# A nanobody against a Streptomyces polyketide cyclase

Let's begin with a nanobody that, as modelled, rests its binding loops against a helical stretch of a Streptomyces polyketide cyclase, while its framework reaches neighbouring parts of the surface. Nobody has measured binding here: every structure and outcome comes from computational prediction.

Here is the target: MIPVNDKPLSKRTPEEVYASHGAALMAEDLDALAANFAEDAVIITPAGVRHGKDGARQNFTQLFSDLPQAEWDMKTTLFGGEILFLEWSATSAENNATHGVDTFVIRDGLIQAQTVRYALTPKSR

And here is the starting nanobody: QLQLVESGGGLVQAGGSMRLSCAASRNIDKVFVGWHRQAPGKQRELVAKIYEDKIVYADSVKGRFTISRDNTKNTVYLQMNSLKVEDTAVYYCAATLVSNLKTYWGQGTQVTVSS

Modelled complex:
């Protein structure tokens, strides 16, 4: 088995990882999203704890079901060392999201942890 | 800061065609660019967006509208064919920087489709 992985990924800064995450998010590309997470990443939402690239795929599959082709409004983006803090809202055809808050831990060019919380508001009358 | 200027809107007969242009004030290579529209009394909705070789269309415009871009001119286009009265709206160009997901909006251009 020949290990073929992109070594430039492991050398990325937190800002570079976030830019890759944003591109994948806008494209709704689950594989690209998962590639930014560490194999043993910890992902925490109010619904529970998930792990790794599969956990990321599960969470983002749910996110895109709730907020298909969303328009993102990133209200706050703050980097502090390996920590990224986000505040955001989103609009979509299905739902709007308010009071979005994420914390990412980004180390060795990968997302090691993410917490995320937001409130969904249905778009229907 | 990124500035967007739309042009090409106006009045067109149903069944006709129209091309919208959106000039960006800077390079758009690493930018999601696209078109949204807002009909009177309705919420703004996505029409089409493009990033690299990925294109997304709203179901209501598939097969009729084509988005394209010319990165050497920092311009994105929307070719609208087989126009319907329901396509009447203000059309906005939007650009989202992938580095921080900040979205910039143009002022909008009116498209009116008459029967």
């Amino acid at each position: 088995m020949i290990p073929v992985n992109d070594k430039p990924l492991s050398k990325r800064t937190p800002e570079e990882v976030y830019a890759s995450h944003g591109a994948a998010l806008m494209a709704e590309d689950l594989d690209a999203l998962a590639a930014n997470f560490a194999e043993d990443a910890v992902i925490i939402t109010p619904a529970g704890v998930r792990h790794g690239k599969d956990g990321a795929r599960q969470n983002f599959t749910q996110l895109f079901s709730d907020l298909p082709q969303a328009e993102w409004d990133m209200k706050t983006t703050l980097f502090g060392g390996e920590i990224l803090f986000l505040e955001w809202s989103a609009t979509s055809a299905e739902n709007n999201a308010t009071h979005g808050v994420d914390t990412f831990v980004i180390r060795d060019g990968l997302i090691q942890a993410q917490t995320v919380r937001y409130a969904l508001t249905p778009k229907s009358r | 800061q990124l500035q967007l200027v739309e042009s090409g809107g106006g009045l067109v007969q149903a069944g006709g065609s129209m091309r919208l242009s959106c000039a960006a004030s800077r390079n758009i290579d690493k930018v999601f660019v696209g078109w949204h529209r807002q009909a009177p009394g309705k919420q703004r909705e996505l029409v089409a967006k493009i990033y690299e070789d990925k294109i997304v269309y709203a179901d209501s415009v598939k097969g009729r509208f084509t988005i394209s871009r010319d990165n050497t001119k920092n311009t994105v286009y929307l070719q609208m064919n087989s126009l319907k009265v329901e396509d009447t709206a203000v059309y906005y160009c939007a650009a989202t920087l992938v580095s921080n997901l900040k979205t910039y909006w143009g002022q909008g251009t009116q498209v009116t489709v008459s029967s």

Numbering runs sequentially along each chain, without an antibody scheme.

On the target helix, A23, M26 and A27 offer a nonpolar surface, and the binder's F32, in CDR1, lies across it. From CDR3, T96 meets target M26, V98 meets target A23, and L101 settles against target G22, M26 and M74. In CDR2, K49 hydrogen-bonds to the target's M26 backbone and to its Q69, which binder V56 and L46 also touch.

From the framework, R44 forms a salt bridge with target E71, W105 leans on that same glutamate, and Q43 hydrogen-bonds to target K123.

We build each variant on the best design so far, which I'll call the template, and compare the two.

## 1. F32V and V98L

F32V shrinks the side chain covering target A23, M26 and A27, while V98L lengthens the one beside A23. With both installed, the nanobody is predicted to be an inferior binder. It has no reliable placement, so we cannot read new contacts. Losing the broad ring may cost nonpolar coverage, but the two effects are entangled.

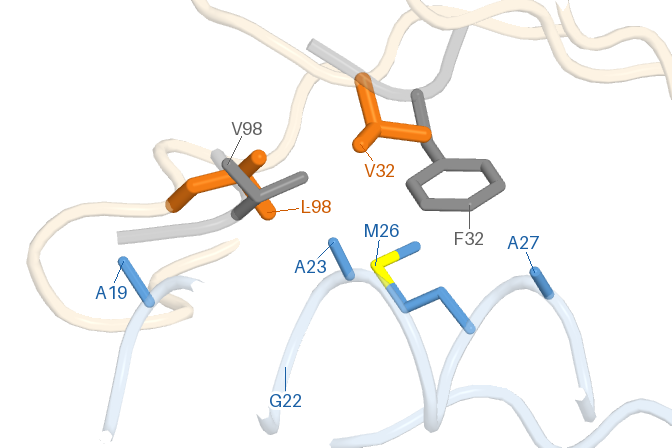
F32V and V98L near target A19, G22, A23, M26 and A27, with old side chains gray, new ones orange and target residues blue. In every panel, a dashed line is a polar contact in that particular model; a bond that most other predictions lack is treated as absent in the text.

## 2. T96F and N100Q

Both mutations fall in CDR3, where T96 rests on target M26 and N100 only grazes target Y18 and M74. Carrying this pair, the modelled complex appears less stable than the template. Its geometry is uncertain. A phenyl ring might crowd the methionine, although the longer amide at binder position 100 could also contribute.

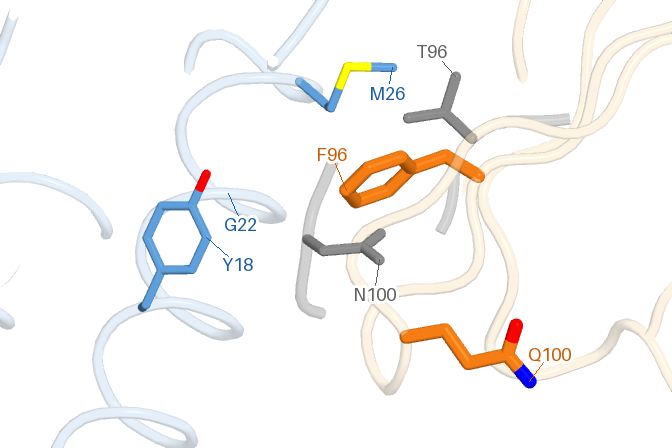
T96F and N100Q beside target Y18, G22 and M26.

## 3. V98L

Now take V98L alone, adding a carbon to the CDR3 side chain that touches target A23. Predicted affinity goes down. Both residues are nonpolar, and we have no dependable contacts to explain the difference. We learn only that leucine by itself is unfavorable in the starting design.

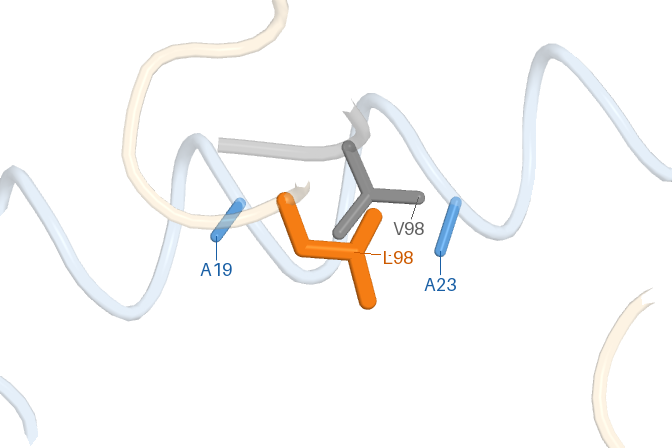
V98L with target A19 and A23.

## 4. F32M

In CDR1, methionine replaces the ring lying over target A23, M26 and A27. Compared with the template, F32M is predicted to reduce affinity. Where the methionine settles is unresolved. Since it too is hydrophobic, I infer that shape matters: a flat, rigid ring may cover small alanines better than a flexible chain does.

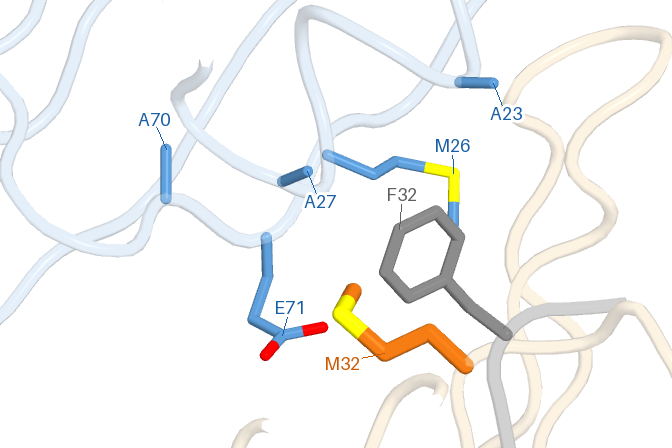
F32M among target A23, M26, A27, A70 and E71.

## 5. T103E

T103, in CDR3, just brushes target W72, and glutamate makes it longer and negatively charged. With T103E installed, we expect a far poorer binder. No trustworthy arrangement emerges, and so faint an original contact hardly explains the drop. One possibility is that the carboxylate loses surrounding water near the tryptophan without finding a partner.

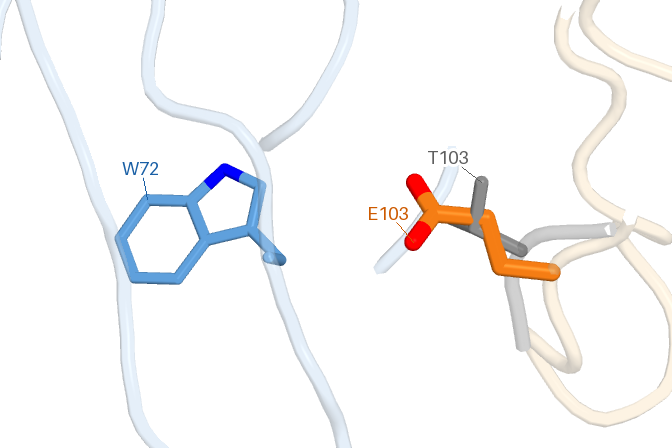
T103E next to target W72.

## 6. Y51F and V98L

Y51F removes the hydroxyl from a CDR2 tyrosine that skims target A23, and V98L enlarges the valine resting on that alanine. Carrying both, the complex is computed to be less stable than the template. Neither new side chain can be placed with confidence. V98L alone is already unfavorable in this background, so we learn little about the hydroxyl.

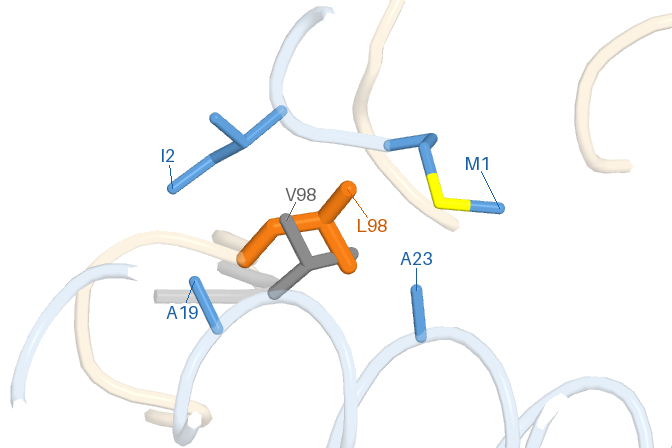
V98L with target M1, I2, A19 and A23.

## 7. F32L and V98L

Here leucines replace both the ring over target A23, M26 and A27 and the valine beside A23. Predicted affinity falls steeply, and the docking is unreliable. The loss is larger than with V98L alone, which suggests that leucine is another poor substitute for the flat face of binder F32. Our template is still the starting design.

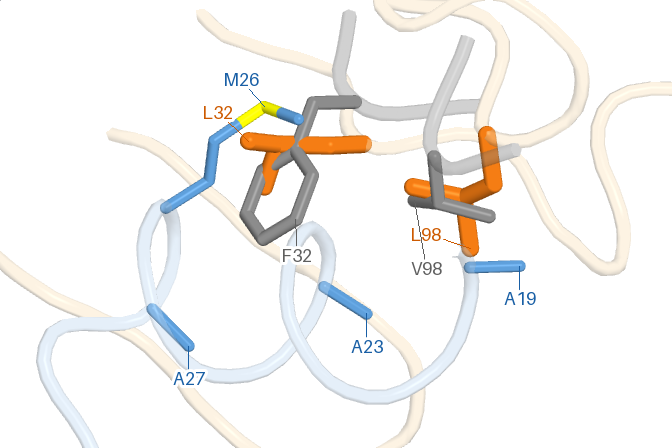
F32L and V98L against target A19, A23, M26 and A27.

## 8. K54Y

K54, in CDR2, makes no consistent contact with the target, and tyrosine replaces its flexible, charged chain with a ring and a hydroxyl. Compared with the template, K54Y is predicted to enhance affinity.

The tyrosine lies against target A27 and D29 and hydrogen-bonds to D29, in the loop just past the helix. Meanwhile binder V56 loses its contact with target Q69. Tyrosine seems to suit this boundary, offering a nonpolar face to the alanine and a hydrogen-bond donor to the aspartate. We carry K54Y forward in the template.

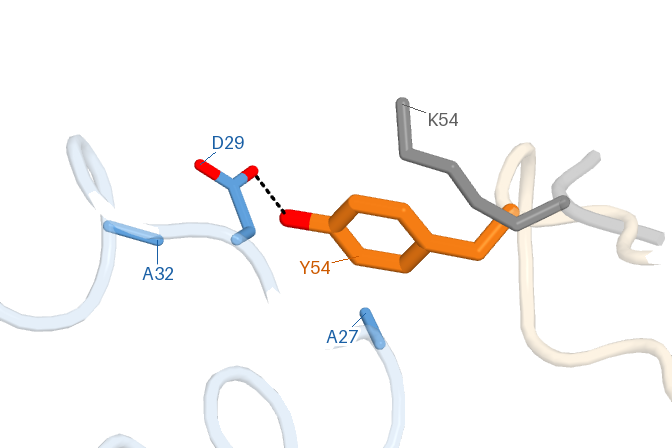
K54Y beside target A27, D29 and A32.

## 9. L101D

In CDR3, L101 nestles against target G22, M26 and M74. Aspartate has a similar branched outline but bears a charge. With L101D installed, the nanobody is predicted to bind much more weakly. There is no credible bound structure to inspect, but the likely cost is forcing a carboxylate among methionines that cannot replace its water.

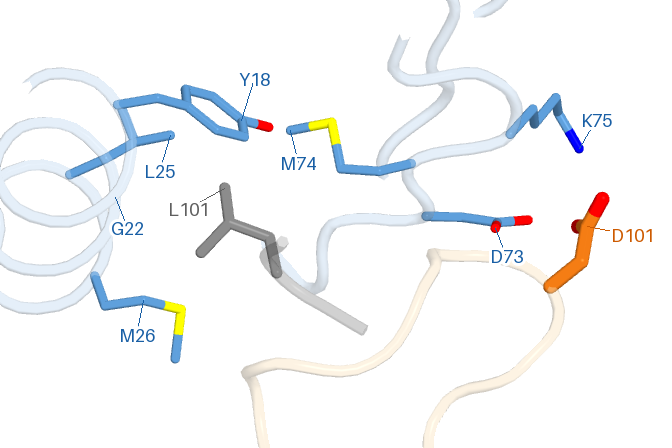
L101D, laid onto the earlier design's pose, with target Y18, G22, L25, M26, D73, M74 and K75.

## 10. V98Y

This mutation puts a large aromatic residue where the binder's valine touches target A23. Carrying V98Y, the modelled complex appears far less stable than the template. The new contacts are uncertain, though a long, rigid tyrosine may be hard to accommodate so close to the helix.

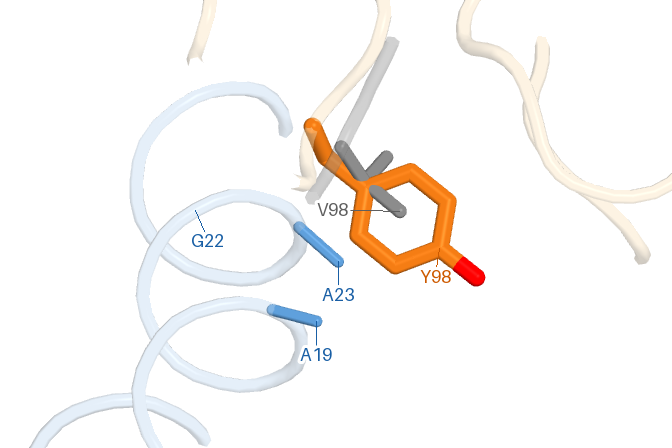
V98Y near target A19, G22 and A23.

## 11. T96D

Back at the CDR3 threonine that rests on target M26, aspartate adds a charge with little change in size. Predicted affinity drops sharply, leaving no well-defined complex. Methionine offers a carboxylate no good partner, so this spot probably suits the neutral threonine better.

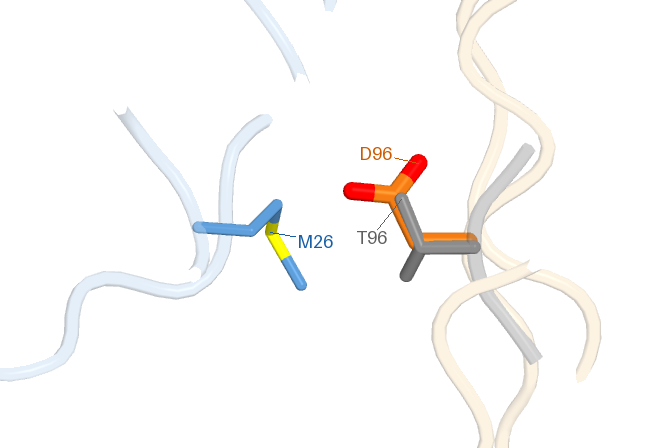
T96D, superimposed on the earlier design's pose, beside target M26.

## 12. S99M

S99, also in CDR3, lightly touches target Y18 and A19, and methionine is longer and more hydrophobic. Compared with the template, S99M is predicted to leave affinity about the same. The methionine makes the same glancing contacts, so its extra surface apparently goes unused. The template keeps serine.

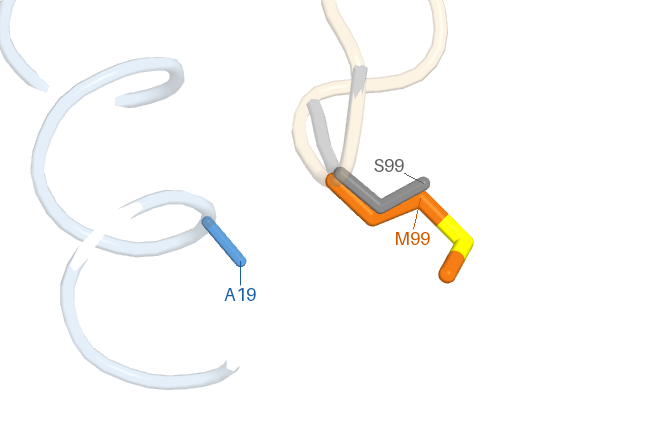
S99M with target A19.

## 13. T96I

Isoleucine keeps the branching of the binder's threonine against target M26, but swaps its hydroxyl for an ethyl group. With T96I installed, we expect a greatly inferior binder. Its position on the target is unresolved. Taken with the aspartate and phenylalanine variants, this suggests a need for threonine's compact, neutral shape, its hydroxyl, or both.

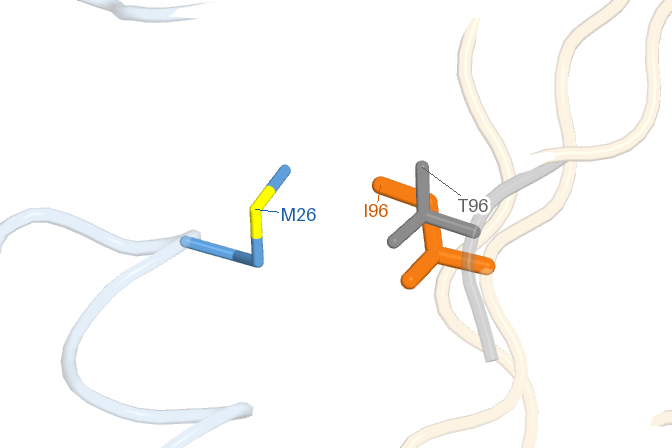
T96I next to target M26.

## 14. F32T and Y54N

Two binder rings become small polar residues: F32, over target A23, M26 and A27, and Y54, which touches target A27 and hydrogen-bonds to D29. Carrying both mutations, the predicted complex looks much less stable than the template. It cannot be reliably positioned. Both shorter side chains plausibly give up packing, though we cannot divide the loss between them.

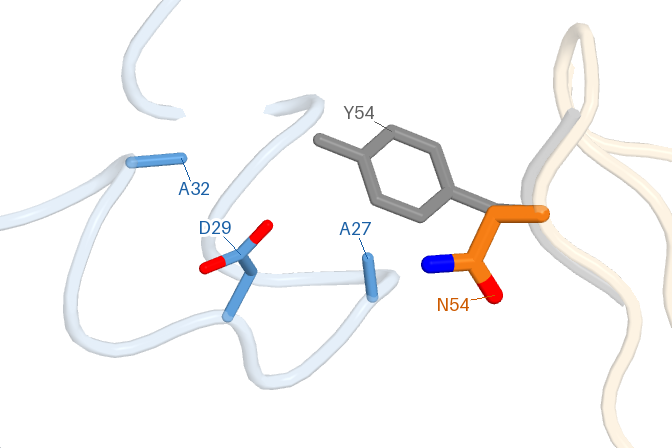
Y54N, laid onto the earlier design's pose, with target A27, D29 and A32.

## 15. Y54F

Now we remove only the hydroxyl from the CDR2 tyrosine that engages target A27 and D29. Predicted affinity goes down. Phenylalanine still rests on A27, but both the hydrogen bond and the packing with D29 disappear. That points to the hydroxyl as a real part of tyrosine's contribution.

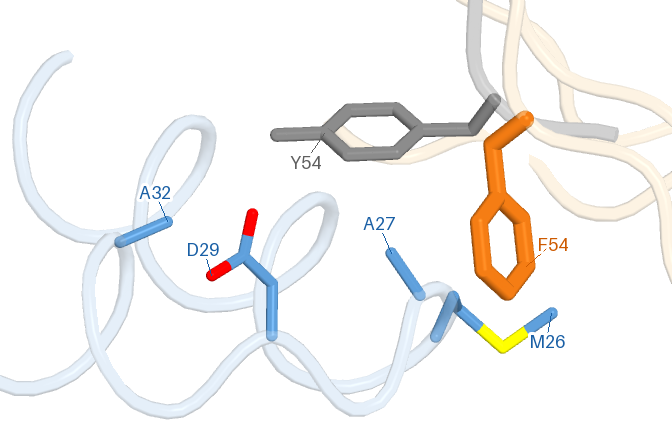
Y54F among target M26, A27, D29 and A32.

## 16. V31Y and V98L

V31, in CDR1, has no persistent target contact, while V98, in CDR3, touches target A23. Compared with the template, V31Y and V98L together are predicted to enhance affinity greatly.

L98 now spans target A19 and A23, and binder L101 trades its contact with target M26 for one with Y18. Binder Y31 still makes no lasting contact, so the contacts don't explain its role. Perhaps it shapes the loops so that leucine fits. But V98L alone was tried only before K54Y arrived, so either tyrosine, or both, could account for the reversal. Both mutations join the template.

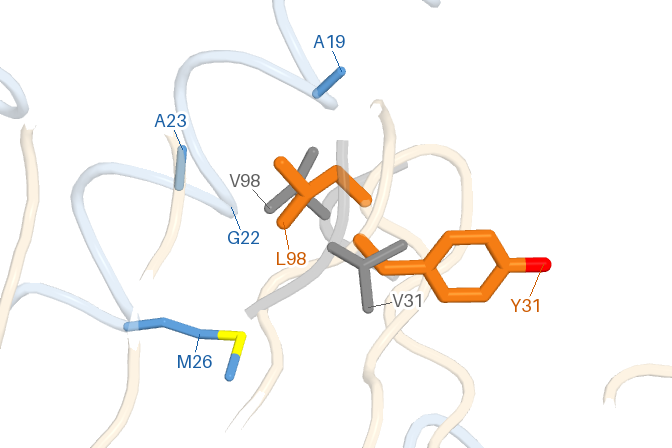
V31Y and V98L with target A19, G22, A23 and M26.

## 17. F32W and Y54K

F32W enlarges the ring over target A23, M26 and A27. Y54K restores lysine where tyrosine now touches target A23, A27 and D29 and hydrogen-bonds to D29. With both installed, the nanobody is predicted to be a far weaker binder.

Tryptophan keeps the old contacts and adds a hydrogen bond to the target's A23 backbone, but lysine only grazes A27 and D29. Binder L98 also loses target A19, and binder L101 loses target Y18. Removing the tyrosine probably hurts, though the larger ring might also displace CDR3.

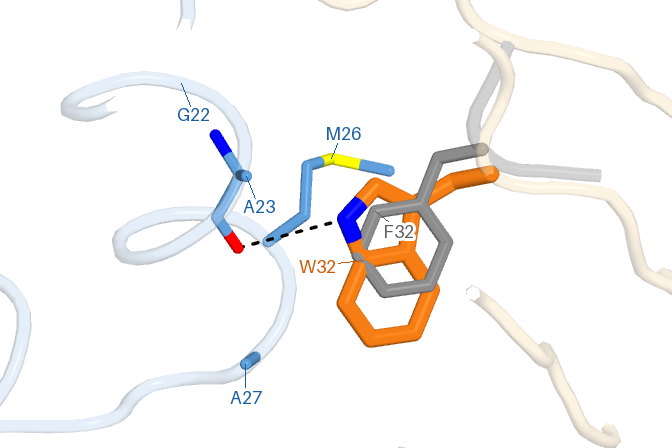
F32W over target G22, A23, M26 and A27.

## 18. S99E and L101I

In CDR3, S99 brushes target Y18, and L101 sits against target Y18, G22 and M74. Carrying S99E and L101I, the modelled complex appears less stable than the template.

The glutamate stays peripheral. Isoleucine keeps target G22 and M74 but loses Y18, and binder Y54 slips off target A23. Branching nearer the backbone may spoil the fit at position 101, although we cannot exclude an effect of the new charge. Neither mutation is kept.

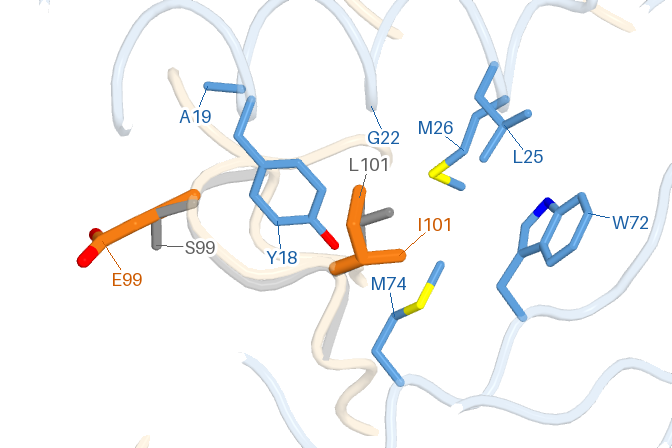
S99E and L101I with target Y18, A19, G22, L25, M26, W72 and M74.

## The resulting design and what the target wants

The best design carries V31Y, K54Y and V98L. Its interface is confidently modelled, and it is predicted to bind far better than the start.

Here is its sequence: QLQLVESGGGLVQAGGSMRLSCAASRNIDKYFVGWHRQAPGKQRELVAKIYEDYIVYADSVKGRFTISRDNTKNTVYLQMNSLKVEDTAVYYCAATLLSNLKTYWGQGTQVTVSS

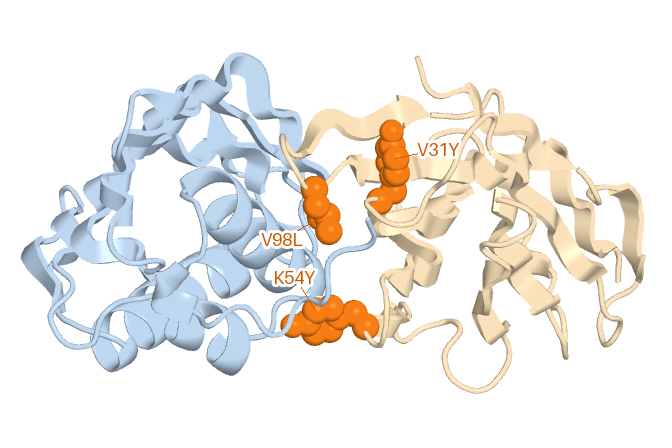
The whole final complex, with the target pale blue, the binder pale orange and side chains that differ from the start as orange spheres.

So what do the predictions favor? First, well-fitted nonpolar cover for the target helix: phenylalanine at binder position 32 over target A23, M26 and A27, and leucine at 101 against target Y18, G22 and M74. Leucine at 98 spans target A19 and A23, but is favored only in the design that also has Y31 and Y54.

Second, they favor tyrosine at binder position 54, with its ring on target A27 and its hydroxyl available to target D29, and they favor keeping binder T96 against target M26. The binder's Q43, R44 and K49 supply further polar links, and L46 and W105 add packing, though none of these is varied here. Binder position 99 accepts methionine without evident gain.

Finally, the predictions argue against negative charge at binder positions 96, 101 and 103, extra bulk at 96, tyrosine at 98, and giving up the ring at 32. They favor matching each side chain's shape to its patch of target, and judging each mutation in the company of the others.